Q: The target is an archaeal cyclophilin TM1367-like domain-containing protein: MMKIKIKVKDFEVEGELYEDVAPKTVSAIAKALPIKGIVNRWGDEIYFETDVVVDEEENSKKFVELGDITYWIPGRAICIFFGKTPISDDKIRPASAVNVIGKVKDWEKFKDVWDGKQLKYLKNDIFSNFYLND

The starting minibinder is: PPDPDDPAERVTEGQLERPLEILQRELARLRRRGDRSAAAARREREVVEQIAAIERLLARLRQ

A model of the two together, with the target as the first chain:
Amino acid sequence: MMKIKIKVKDFEVEGELYEDVAPKTVSAIAKALPIKGIVNRWGDEIYFETDVVVDEEENSKKFVELGDITYWIPGRAICIFFGKTPISDDKIRPASAVNVIGKVKDWEKFKDVWDGKQLKYLKNDIFSNFYLND
Amino acid sequence: PPDPDDPAERVTEGQLERPLEILQRELARLRRRGDRSAAAARREREVVEQIAAIERLLARLRQ
């Protein structure tokens, strides 16, 4: 389990990535950290495209839970879910199946994060990385 | 009356068009690869289903 920080203009939250259930996806993301991205809003989900390429489904699900961090293969995008998407019914439904790769704390803080906001994903471990300045 | 907390009531045309374009490219890619596995067939059907769902929302906004 890898600890990360997600920094947005007005706040930081901690998250964890699941190396055991999504080893290829998490390894590819870890090698690319720090990752910066520009937010796209999709209901109560944000996503941003990355240079990370993973073509294999790992822990792939059609429905996700609040606070899930995922990788969306078609968009090469990291997604964070904090409520329903425009195509959801009583479950949170991504645009298509996603690799569920982690969880973020305090997912409610993302409800005010809109299109165009800048995000940073940072490795958060005592031996290699502390917070990077904005 | 529309539910302001319902994401389908709040979504914009641009917000629908971006994932639609991405999924359409993915569908074309899946079809070009020709992978005949059960997993690939399932993924293609899911992409087709999700494209249809987004297109229905676009149609409602454009009425």

A: Every structure and outcome here reflects a computed view of the interface, not a laboratory measurement.

Q: In helix 1, the binder's Leu16 rests against the target's Trp42. What does L16V do to predicted affinity?

A: Raises it greatly, making this the running best. Val16 still meets Trp42, and the binder's Val11 and Leu57 now join it. The shorter side chain probably lets its neighbors close around the ring.

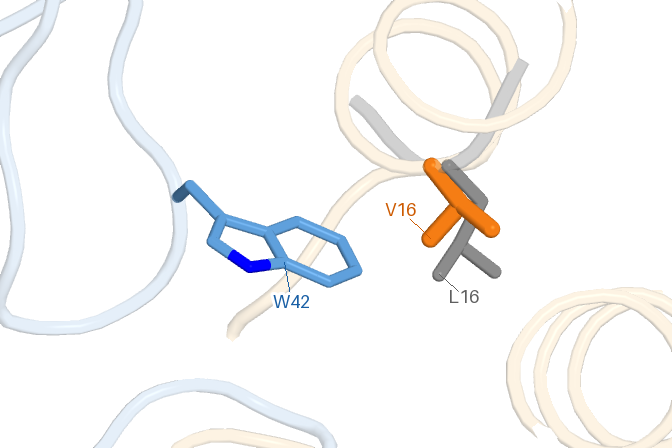
L16V beside Trp42, with the old side chain gray, the new one orange and target residues blue. Each close-up shows one of several predicted models, with close polar atoms joined by dashes; a bond that most other predictions lack is treated as absent in the text.

Q: Glu26 touches the target's Pro74, Glu46 its Lys62, and Gln50 its Ala95 and Ser96. What's the verdict on E26D+E46R+Q50V?

A: Very unfavorable: much weaker predicted binding. Asp26 keeps its contact, but Arg46 only grazes Lys62, and Val50 loses a hydrogen bond to Ala95's backbone. Arginine near lysine may repel, though no swap is isolated.

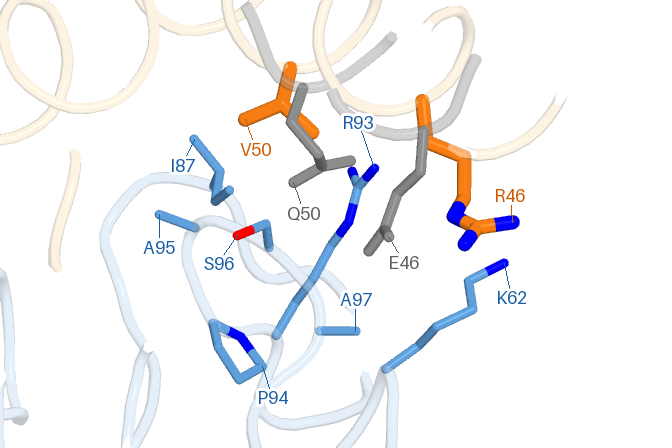
Q50V and E46R near the target's Lys62, Ala95 and Ser96.

Q: Glu9 has no steady partner, and Pro19 lies on the target's Trp42. Would E9D+P19V bind less well than the running best?

A: No, it is predicted to bind better, and both swaps stay. Asp9 remains unengaged, while Val19 also reaches the target's Tyr47. Valine plausibly fills this aromatic patch better and restores a helical backbone hydrogen bond, though the swaps came together.

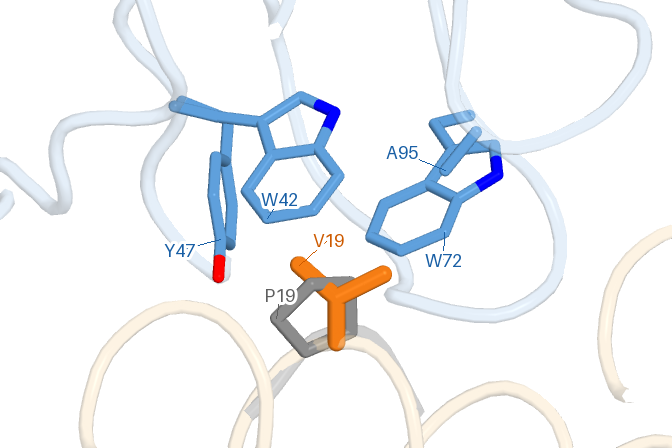
P19V among the target's Trp42, Tyr47 and Trp72.

Q: Glu46 now hydrogen-bonds to the backbone of the target's Ala97, near its like-charged Glu57. What does E46S do to affinity?

A: Reduces it, in the model. Ser46 finds no steady partner, and the binder's Arg42 loses its salt bridge to Glu57. Helix 2 apparently loses a foothold in this design.

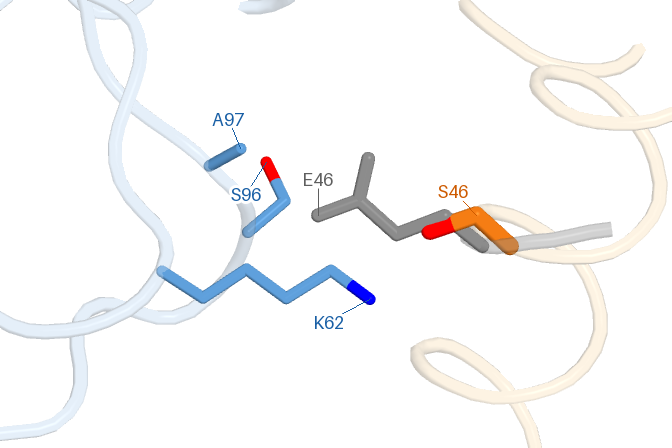
E46S near the target's Lys62, Ser96 and Ala97.

Q: The binder's Ala39 makes no lasting contact. What's the verdict on A39S?

A: Indifferent: no real predicted change, so alanine stays. Serine doesn't engage the target either, which likely explains the tolerance.

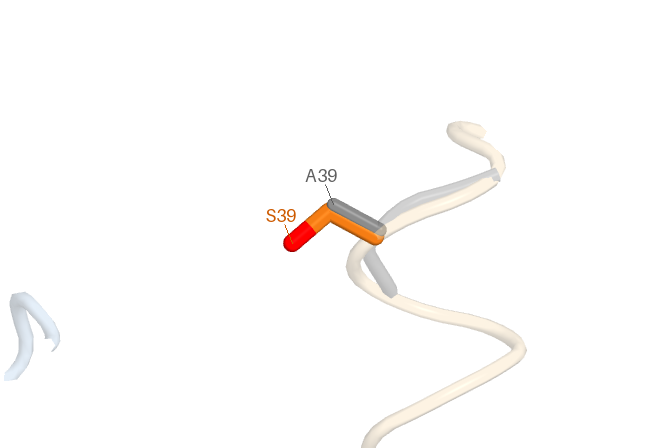
A39S, with no target residue close enough to draw.

Q: Gln15 hydrogen-bonds to the target's Asp115, Val16 touches its Trp42, and Glu26 its Pro74. Would Q15E+V16F+E26S bind less well?

A: Yes, far less well by prediction. The binder shifts: Glu15 leaves Asp115 for Gly43's backbone, Phe16 spreads onto the target's Pro86 and Ile87, and Ser26 bonds to Pro74's backbone. Bulk at 16 or repulsion from Asp115 could be responsible.

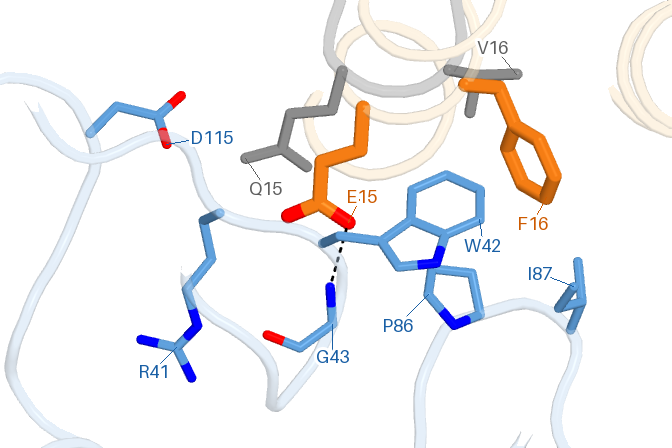
Q15E and V16F near the target's Trp42, Pro86, Ile87 and Asp115.

Q: Arg42 pairs with the target's Glu57, while Leu57 brushes its Trp42, Pro86 and Ile87. What does R42A+L57A do to affinity?

A: Lowers the predicted affinity. Neither alanine holds a contact. Losing the salt bridge, the light nonpolar cover or both could account for it.

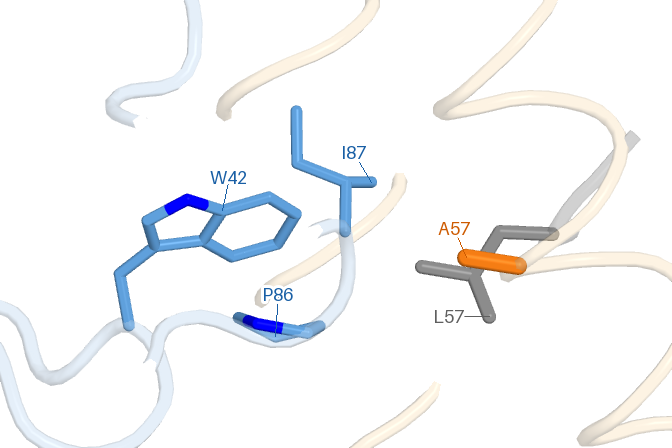
L57A near the target's Trp42, Pro86 and Ile87.

Q: Pro7 sits on the target's Lys84, Thr85 and Pro86, Gln15 bonds to its Asp115, and Ile22 meets its Trp72 and Pro74. What's the verdict on P7T+Q15M+I22V?

A: Unfavorable: weaker computed binding. Val22 keeps both partners, but Met15 trades the hydrogen bond for packing on the target's Arg41 and Trp42. Thr7 leaves its site, and the binder's Arg10 loses the target's Asp44, suggesting a loosened binder loop.

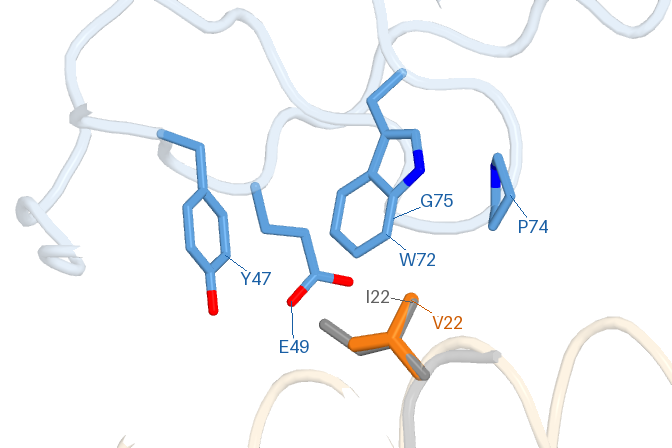
I22V beside the target's Trp72 and Pro74.

Q: Val19 touches the target's Trp42 and Tyr47. Would V19I bind less well?

A: No, about as well in the model, and valine stays. Ile19 also reaches the target's Trp72 and Ala95. There seems to be room for another carbon, but little reward.

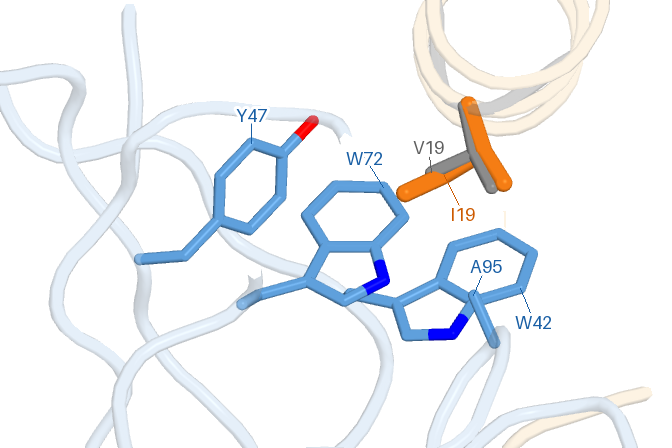
V19I among the target's Trp42, Tyr47, Trp72 and Ala95.

Q: Arg42 pairs with the target's Glu57, and Glu46 bonds to its Ala97. What does R42E+E46P do to affinity?

A: Reduces it, as modelled. Both positions lose contact. Glutamate may be repelled by Glu57, and proline may distort helix 2.

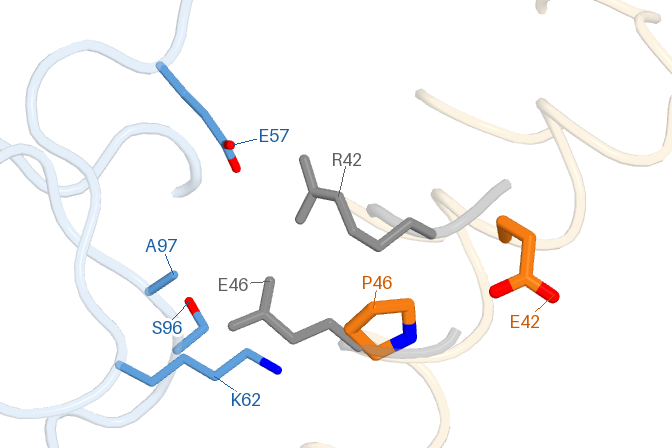
E46P and R42E near the target's Glu57, Lys62 and Ala97.

Q: Glu21 has no steady partner, Glu46 holds the target's Ala97, and Gln50 bonds to its Ala95 and touches its Ser96. What's the verdict on E21S+E46S+Q50G?

A: Favorable: stronger predicted binding, and all three are carried forward. Ser21 stays unengaged, Gly50 skims the target's Arg93 and Ala95, and Ser46 now bonds to Ala97's backbone. Since E46S alone fared worse, glycine may let helix 2 settle close enough for serine to reach, though its effect isn't isolated.

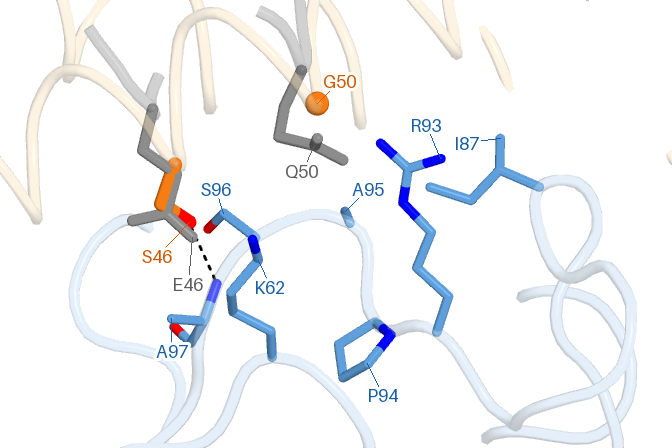
E46S and Q50G beside the target's Arg93, Ala95, Ser96 and Ala97.

Q: Arg18 hydrogen-bonds to the target's Asn40, Gly50 skims its Arg93 and Ala95, and Leu57 touches its Pro86. Would R18Y+G50M+L57W bind less well?

A: Yes, the prediction is far worse. No reliable binding arrangement emerges, so new contacts can't be read. Crowding at 50 or 57 is plausible, as is losing arginine's hydrogen bond.

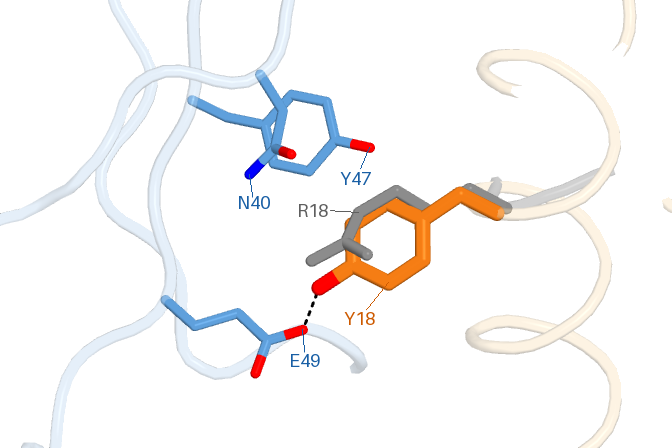
R18Y near the target's Asn40, Tyr47 and Glu49.

Q: Leu23 touches the target's Trp72, Pro74 and Ala95. What does L23I do to affinity?

A: Leaves it about the same in the model, so leucine stays. Ile23 keeps only Ala95, while the binder's Ile54 gains the target's Ile87 and Ala95, perhaps compensating.

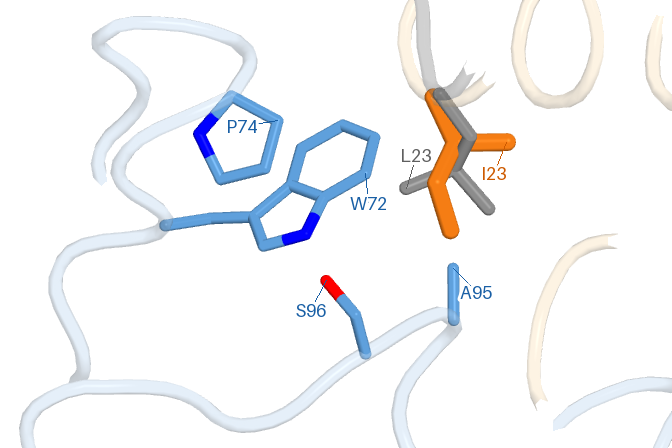
L23I near the target's Trp72, Pro74 and Ala95.

Q: Ser46 bonds to the target's Ala97, and Ile54 rests on its Trp42. What's the verdict on S46D+I54T?

A: Indifferent: no real predicted change, and neither is kept. Asp46 preserves the bond and adds packing on the target's Ser96 and Ala97, while Thr54 only brushes Trp42 and Ile87. Gain and loss may cancel, or both may be minor.

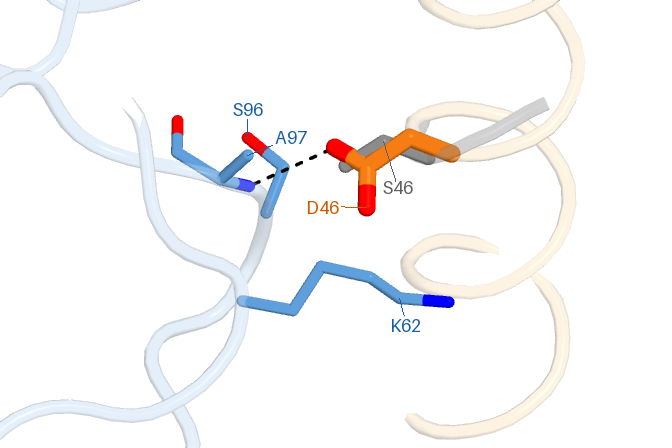
S46D near the target's Lys62, Ser96 and Ala97.

Q: Val19 meets the target's Trp42, Tyr47 and Trp72, Leu23 its Trp72, Pro74 and Ala95, and Gly50 skims its Arg93 and Ala95. Would V19F+L23I+G50Q bind less well?

A: Yes, much less well by prediction. Phe19 adds Ala95, Ile23 keeps only Trp72, and Gln50 bonds to Ala95's backbone. L23I alone was neutral, so crowding at 19, 50 or both is the likelier cause.

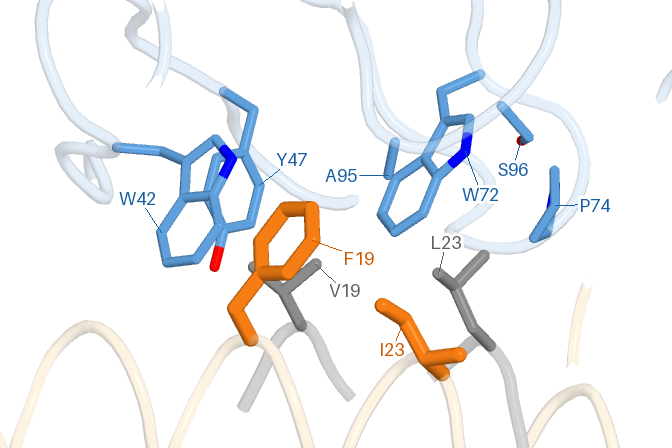
V19F and L23I near the target's Trp42, Tyr47, Trp72 and Ala95.

Q: Val19 spans those three target aromatics, Ser46 bonds to the target's Ala97, and Gly50 lies by its Ala95. What does V19P+S46D+G50Q do to affinity?

A: Reduces the predicted affinity. Asp46 pairs with the target's Lys62 and Gln50 gains hydrogen bonds, but Pro19 touches only Trp42. Those polar gains apparently can't offset thinner aromatic packing or renewed bulk at 50.

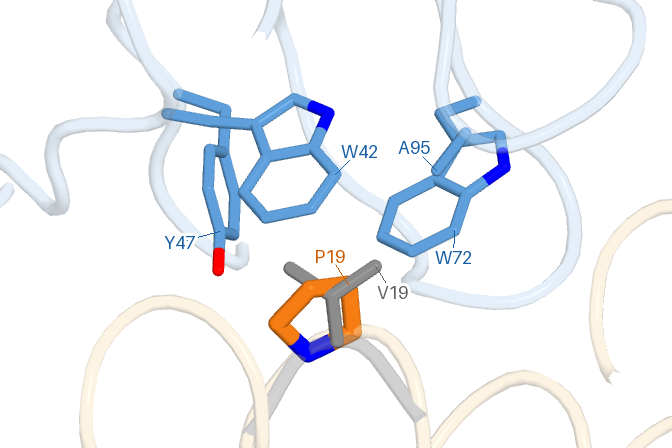
V19P near the target's Trp42, Tyr47 and Trp72.

Q: Gly50 lies lightly against the target's Arg93 and Ala95. What's the verdict on G50K?

A: Very unfavorable: much weaker predicted binding. Lys50 presses on the target's Ala95 and Ser96 and brings positive charge near Arg93. Both size and repulsion probably hurt.

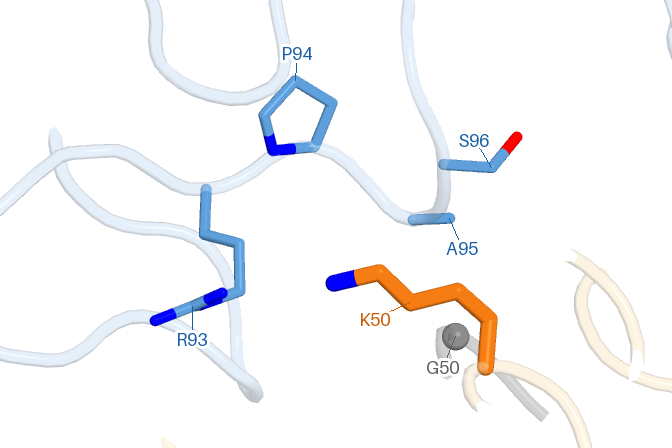
G50K beside the target's Arg93, Ala95 and Ser96.

Q: Which candidate is best overall?

A: The one carrying E9D+L16V+P19V+E21S+E46S+Q50G, predicted to bind far better than the start, with a confidently modelled interface: PPDPDDPADRVTEGQVERVLSILQRELARLRRRGDRSAAAARRERSVVEGIAAIERLLARLRQ

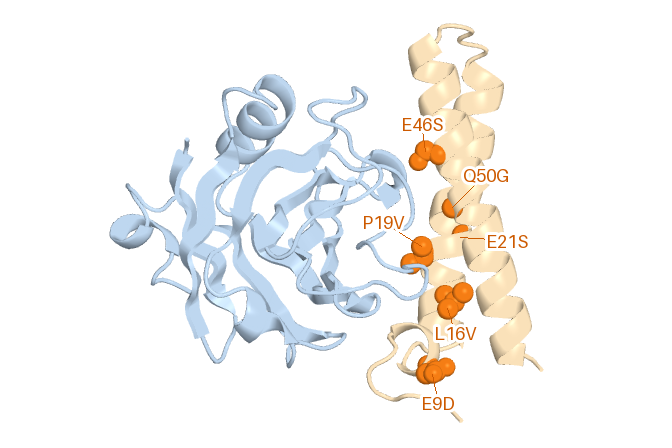
The final complex, with the target pale blue, the binder pale orange and side chains changed from the start as orange spheres.

Q: What does this target want from a binder?

A: The predictions favor compact nonpolar side chains against its aromatics: valine at binder position 16 on Trp42, and valine or isoleucine at 19 across Trp42, Tyr47 and Trp72. The binder's Ile22 and Leu23 extend that cover to the target's Pro74, while its Pro7, Val11 and Leu57 meet the target's Pro86.

On helix 2, they favor glycine at 50, paired with serine or perhaps aspartate at 46 to bond with the target's Ala97 backbone. Polar partners complete the best model, though none was tested alone: the binder's Arg10, Gln15 and Arg18 engage the target's Asp44, Asp115 and Asn40 respectively, and its Arg29, Arg33 and Arg43 pair with the target's Asp55.

The predictions weigh most clearly against lysine at 50. With less certainty, because those swaps came in combinations, they also disfavor other long side chains there, phenylalanine at 16 or 19, and proline at 19 or 46.